Engineer: The target is a bacterial SDR family NAD(P)-dependent oxidoreductase.

Target sequence: MSGRALLEVRDLAVQRGRGGVHLSHVLHACSLAVRRMKNGGRGGSIVNLSTIEAHRAASGFAVYSATKAAVEQFARTLAVEVAPDRIRVNNVAPDFVPTPNLERLAAGEHALADPRSAAIAIPMGRVGHVHDISNCVVFLASGLSSFITGTTLHPDGGTLASSGWFNWPGHGWANYAPADVLERTLEGDS

Starting binder: SEEDEEDSEVNMVELELEGPDGEENILVLMPPKTDSEEFEELVESVVDTLEEELGITVTKINVLD

Every structure and binding call here comes from prediction rather than measurement.

The first trial is L to N at position 29, a binder strand residue resting on target V137. Is that beneficial, detrimental or neutral?

Analyst: Detrimental, by prediction. No reliable pose emerges, perhaps because a polar amide suits the greasy valine poorly.

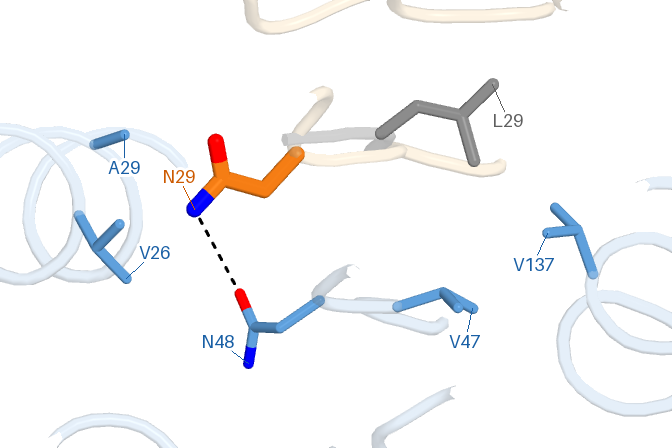
L to N at position 29 near target V47 and V137, with the old side chain gray, the new orange and target residues blue. The close-ups each come from a single predicted structure, whose polar contacts are dashed; only those that persist from model to model count as bonds in the text.

Engineer: Consider L to H at position 29 instead. Does it raise, lower or preserve binding?

Analyst: It lowers predicted binding, again leaving the pose uncertain. Both polar replacements suggest this spot needs a hydrocarbon.

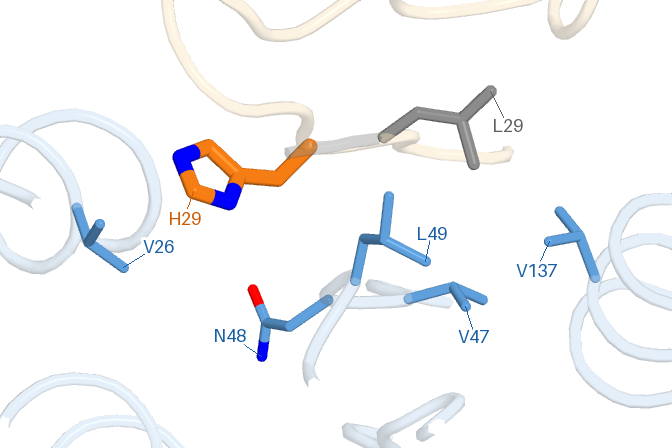
L to H at position 29, near target V47, L49 and V137.

Engineer: Binder L50, in the second helix, touches target V138. Would L to A at position 50 help or hurt?

Analyst: It is predicted to help, and becomes the running best. Alanine still touches V138, while binder L54 reaches target L144 and binder N25 hydrogen-bonds to target A141's backbone. Less bulk probably lets the binder resettle.

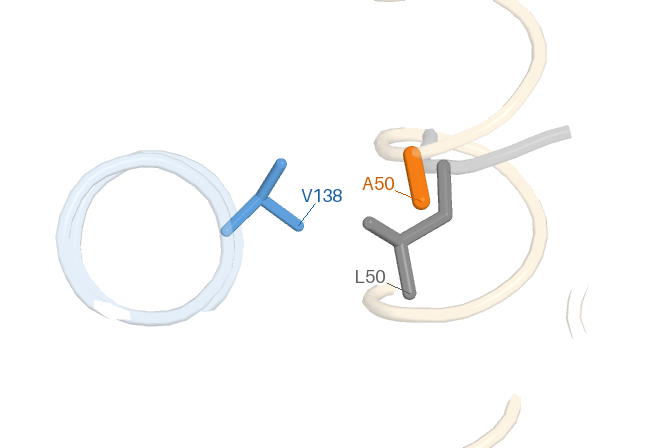
L to A at position 50, beside target V138.

Engineer: Next come E to N at position 14, E to D at 37 and L to F at 42. Binder E14 salt-bridges target R36, E37 has no steady partner, and L42 sits against target L49, V130, I133 and S134. Better or worse than the running best?

Analyst: Far worse in the prediction, with no dependable pose. Losing the charge pair or crowding the hydrophobic patch could each explain it.

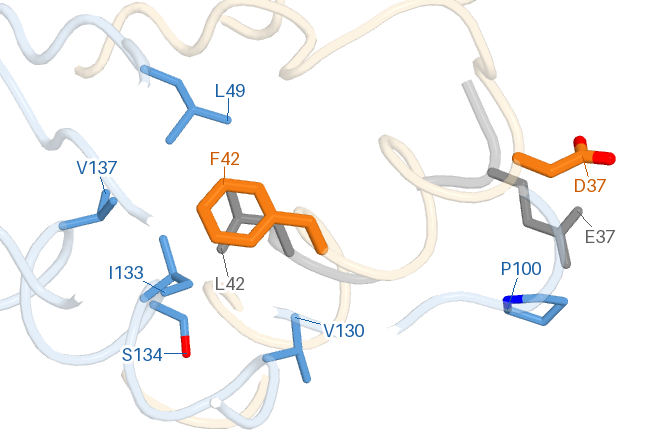
L to F at position 42 and E to D at 37, near target L49, P100 and I133.

Engineer: Weaker or stronger with only L to Q at position 42?

Analyst: Much weaker, as modelled, and the binder cannot be placed confidently. Glutamine is roughly leucine's size, so polarity against that patch is the likely problem.

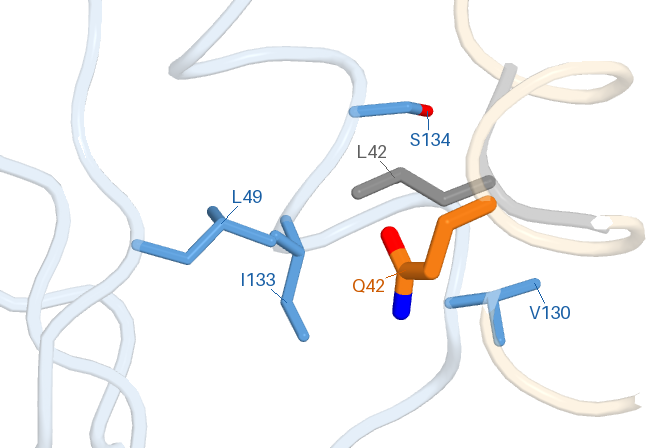
L to Q at position 42, among target L49, V130, I133 and S134.

Engineer: Binder L27 lies against target S45, V47, V137 and A141. How would you label Y in place of L at position 27?

Analyst: Detrimental, as computed. In a different pose, tyrosine meets target A33, M37 and I46 and pairs its backbone with S45 and V47. The ring may not fit leucine's space, forcing the strand out of register.

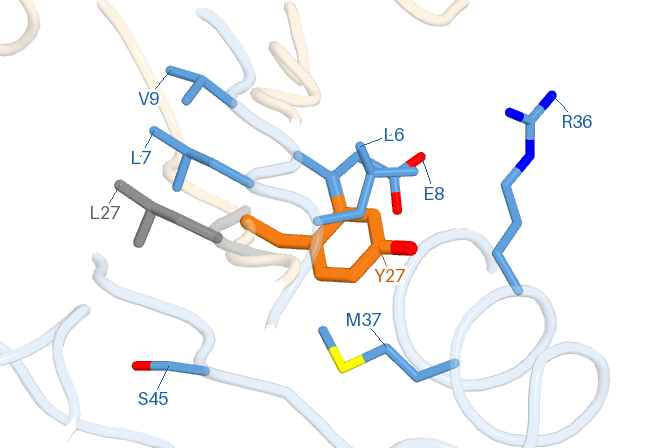
L to Y at position 27, near target R36, M37 and S45.

Engineer: Binder I26 touches target M37 and pairs its backbone with target S45. What does I to E at position 26 do to binding?

Analyst: It raises predicted binding and is carried forward. The pose shifts and the backbone bond stays, but this model loses the M37 contact and binder M30's contact with target V26. Nearby target R42 may favor an acid, though the contacts don't explain the gain.

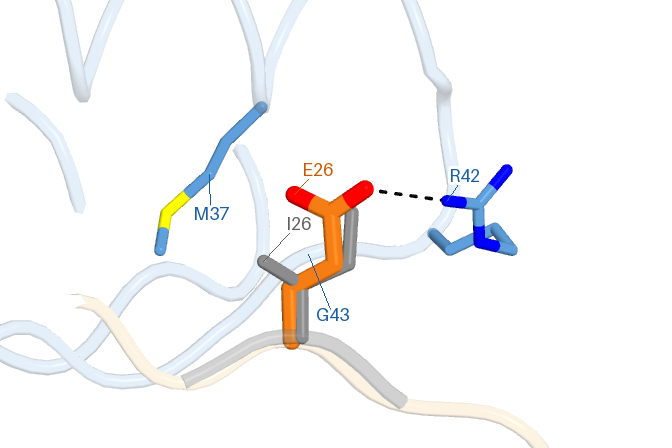
I to E at position 26, near target M37 and R42.

Engineer: Take E to P at positions 5 and 26, with V to A at 28. Binder E5 grazes target H25, E26 bonds to target S45, and V28 touches target A33, M37 and I46 while pairing with S45 and V47. Help or hurt?

Analyst: Neither is predicted, so the running best stands. Binder P26 meets target M37, R42 and G44, A28 keeps I46 and its backbone bonds, and P5 has no steady contact. Binder E16 gains a salt bridge to target R42 while M30 loses its bond to target L49, so gains and losses may cancel.

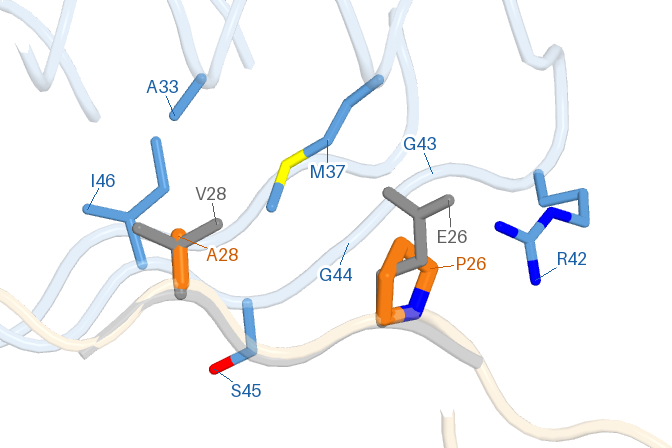
V to A at position 28 and E to P at 26, near target M37, S45 and I46.

Engineer: Should I order E to P at position 2, L to A at 29 and T to S at 49? Binder E2 has no steady partner, L29 contacts target V47, L49 and V137, and T49 hydrogen-bonds target S134 and touches N135 and V138.

Analyst: Predicted binding drops sharply, with no trustworthy pose. Shrinking L29 is a plausible cause given its earlier sensitivity, but no mutation is isolated.

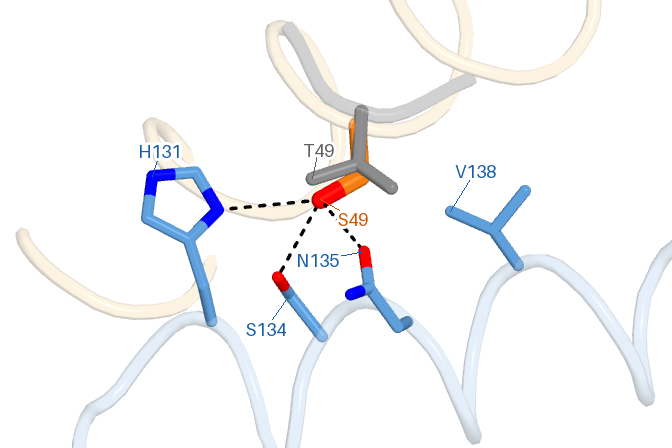
T to S at position 49, near target S134, N135 and V138.

Engineer: Binder A50 touches target V138. Weaker or stronger with A to F at position 50?

Analyst: Far weaker, by prediction. The ring reaches target V138 and A141, but binder T49 loses target S134 and N135, and binder M30 loses target A29. Since alanine also beat leucine, bulk here probably props the helix away.

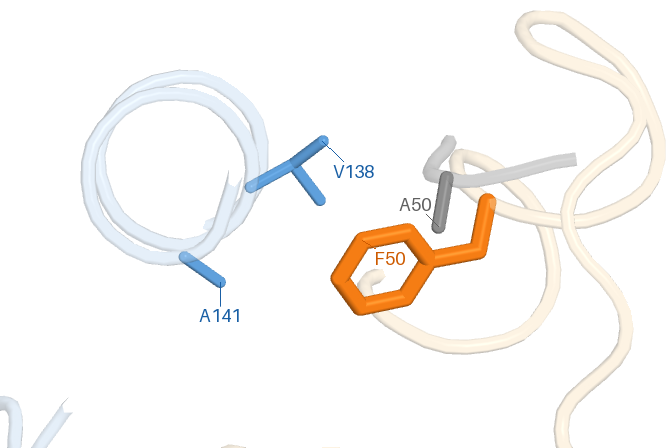
A to F at position 50, beside target V138 and A141.

Engineer: Give me a label for E to P at position 2, D to N at 4 and V to S at 46. Only binder V46 has steady contacts, with target S134 and V137.

Analyst: Strongly detrimental, as modelled. Serine only brushes target S134, V137 and V138, and the other two still make no steady contact. Lost hydrophobic packing is the likeliest cause, though not tested alone.

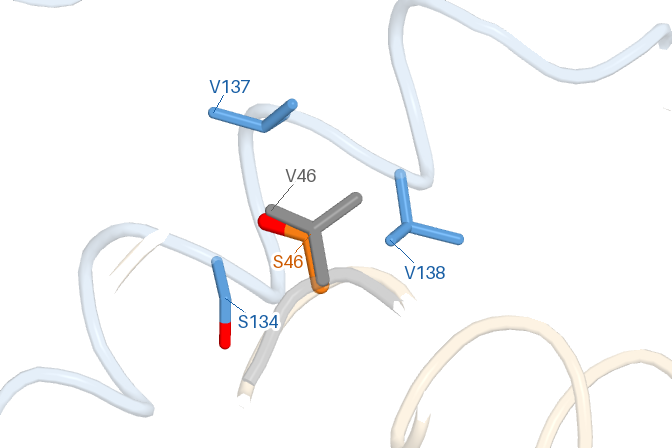
V to S at position 46, near target S134, V137 and V138.

Engineer: Consider V to A at position 28, E to V at 37 and L to I at 64. Binder V28 has the contacts described earlier, E37 has no steady ones, and L64 touches target R36. Does binding rise, fall or hold?

Analyst: It is expected to rise, and all three are kept. The pose shifts: binder A28 retains target I46 and its backbone bonds, V37 reaches target I133, I64 grazes target L32, and T34 meets target Y64. Added nonpolar contact may help, but credit belongs to the group.

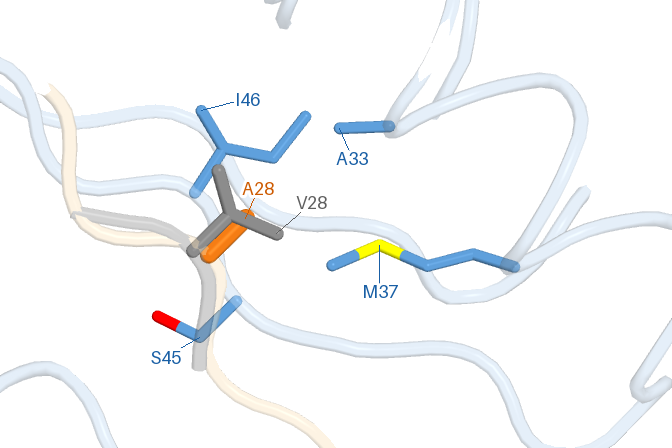
V to A at position 28, near target A33, M37 and I46.

Engineer: Would E to I at position 24, L to G at 27 and E to D at 38 help or hurt? Binder E24 salt-bridges target R42, L27 contacts target S45, V47 and A141, and E38 skims target T99 and P100.

Analyst: They hurt badly in the prediction. All three new residues make only glancing contact, and binder L54 loses target L144, although E16 picks up target R42. Glycine probably leaves a cavity and loosens the strand, but the other mutations may contribute.

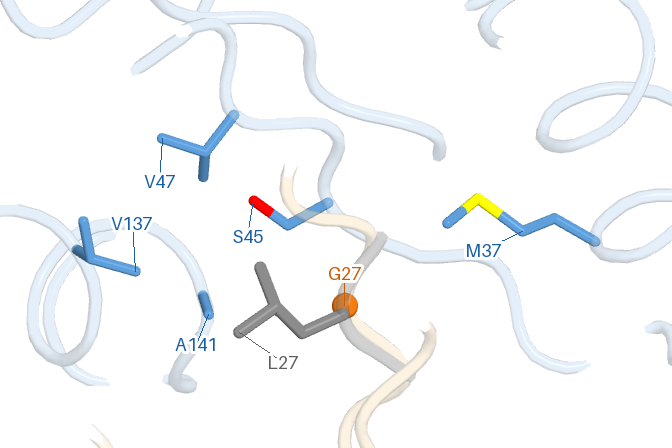
L to G at position 27, near target S45, V47 and A141.

Engineer: What about S to M at position 36, S to H at 45 and V to T at 46? Binder S36 skims the target loop around D95, S45 touches target V130 and hydrogen-bonds H131 and S134, and V46 contacts target S134, V137 and V138. Better or worse?

Analyst: Worse, as computed. Binder M36 meets target D95, H45 keeps V130 but neither hydrogen bond, and T46 keeps only the two valines. Those losses may outweigh new contacts, such as binder D35 with target N101 and L102.

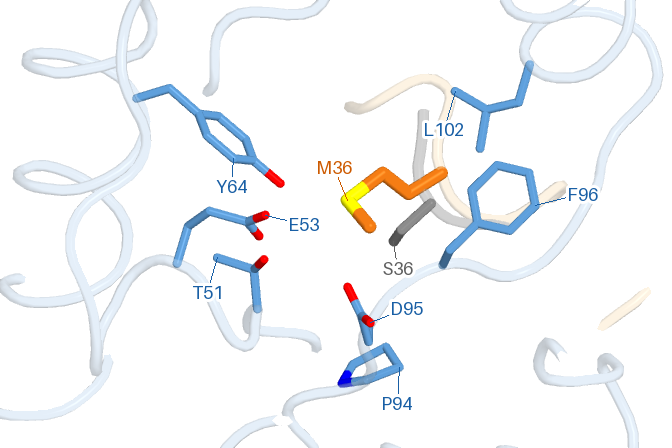
S to M at position 36, near target P94, D95 and F96.

Engineer: Weaker or stronger with E to D at position 26, A to S at 28 and T to F at 49? Binder E26 now touches target M37, A28 touches target I46, both pair with the target strand, and T49 still bonds to target S134.

Analyst: Much weaker, by prediction. The strand stays paired and binder D26 salt-bridges target R42, but F49 touches target N135 and V138 without the hydrogen bond. The pose shifts, and binder P32 and T34 lose target L49, K68 and Y64. The bulky ring could be responsible, though it isn't isolated.

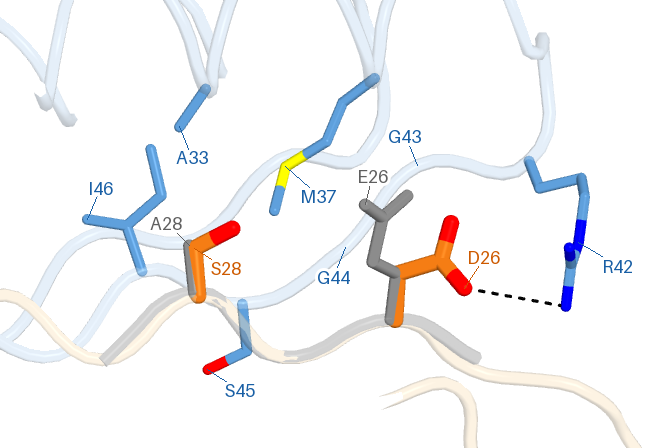
A to S at position 28 and E to D at 26, near target R42, S45 and I46.

Engineer: Binder E5 now grazes target R18. Which label fits E to Q at position 5?

Analyst: Neutral, as predicted, so it isn't kept. Glutamine has no steady partner, and binder L27 picks up target V137. The original contact was probably marginal.

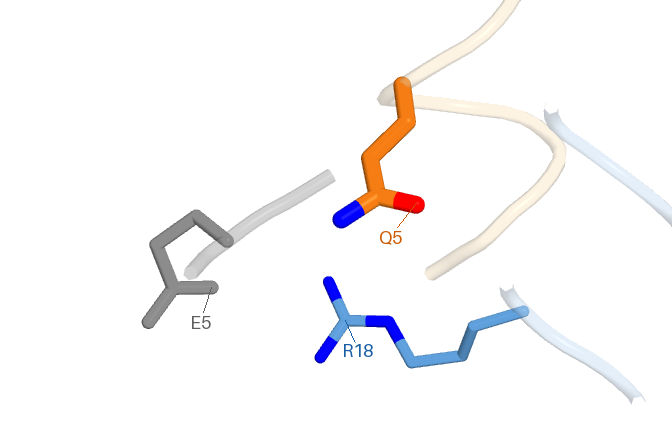
E to Q at position 5 near target R18, with the old binder overlaid on the new pose.

Engineer: Binder E3 salt-bridges target R18. Does E to S at position 3 raise, lower or preserve binding?

Analyst: It preserves predicted binding, and the running best stays. The bridge disappears, suggesting this peripheral charge pair contributes little.

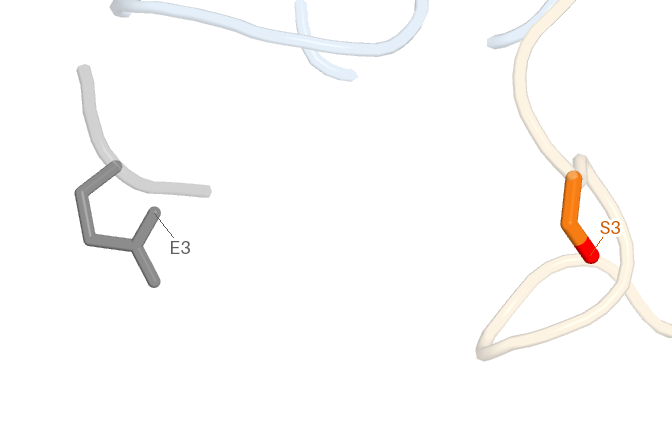
E to S at position 3, with the old binder overlaid on the new pose and no target residue close enough to draw.

Engineer: Now D to E at position 7, M to L at 30 and L to I at 42. Binder D7 has no steady partner, M30 touches target A29, C30 and N48 and pairs with V47, and L42 occupies its hydrophobic patch. Help or hurt?

Analyst: They help in the prediction, and are kept. Binder L30 touches target V26 and N48 and pairs with both V47 and L49. Binder I42 keeps target L49 and I133, F39 gains L49, V37 loses I133, and E7 stays unengaged. Longer strand pairing may explain the gain, but no single mutation can claim it.

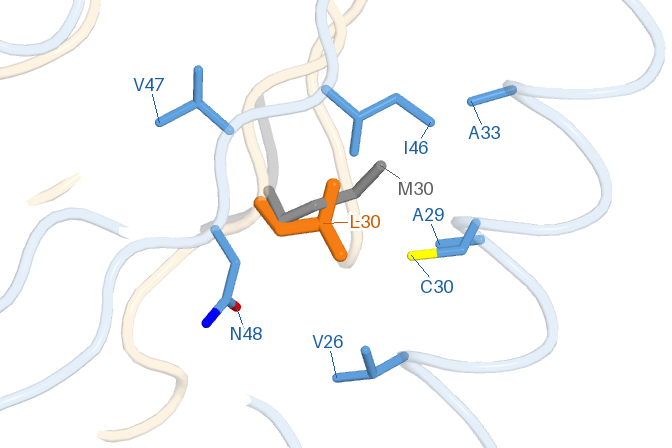
M to L at position 30, near target V26, V47 and N48.

Engineer: Which design is best overall, and what does this target want?

Analyst: That one, which has a confident modelled interface and is predicted to bind far better than the start: SEEDEEESEVNMVELELEGPDGEENELALLPPKTDSVEFEEIVESVVDTAEEELGITVTKINVID

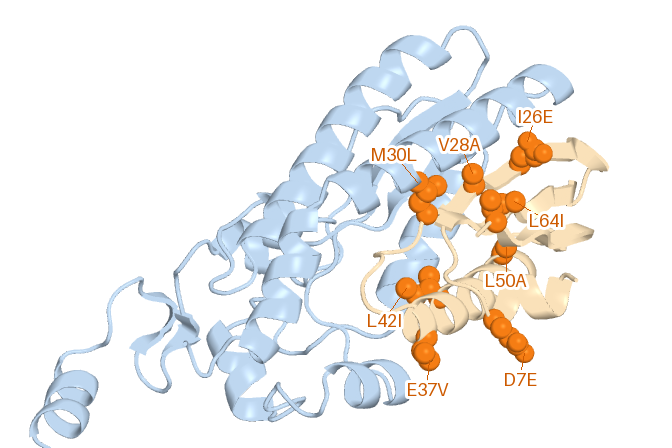
The final complex, target pale blue and binder pale orange, with side chains that differ from the start as orange spheres.

The predictions favor a binder strand, positions 26 to 30, pairing its backbone with target S45, V47 and L49. Leucines at binder 27 and 29 cover target V47, V137 and A141, while the best design has glutamate at 26, alanine at 28 and leucine at 30.

On the binder's second helix, they favor leucine or isoleucine at 42 against target L49 and I133, and small alanine at 50 against V138. Grouped mutations also point to serine at 45 for hydrogen bonds, valine at 46, threonine at 49, and glutamates at 14 and 24 facing target R36 and R42.

They disfavor polar side chains at binder 29 and 42, aromatic bulk at 27 and 50, and probably shrinking 27 or 29. The charges at binder 3 and 5 appear individually dispensable.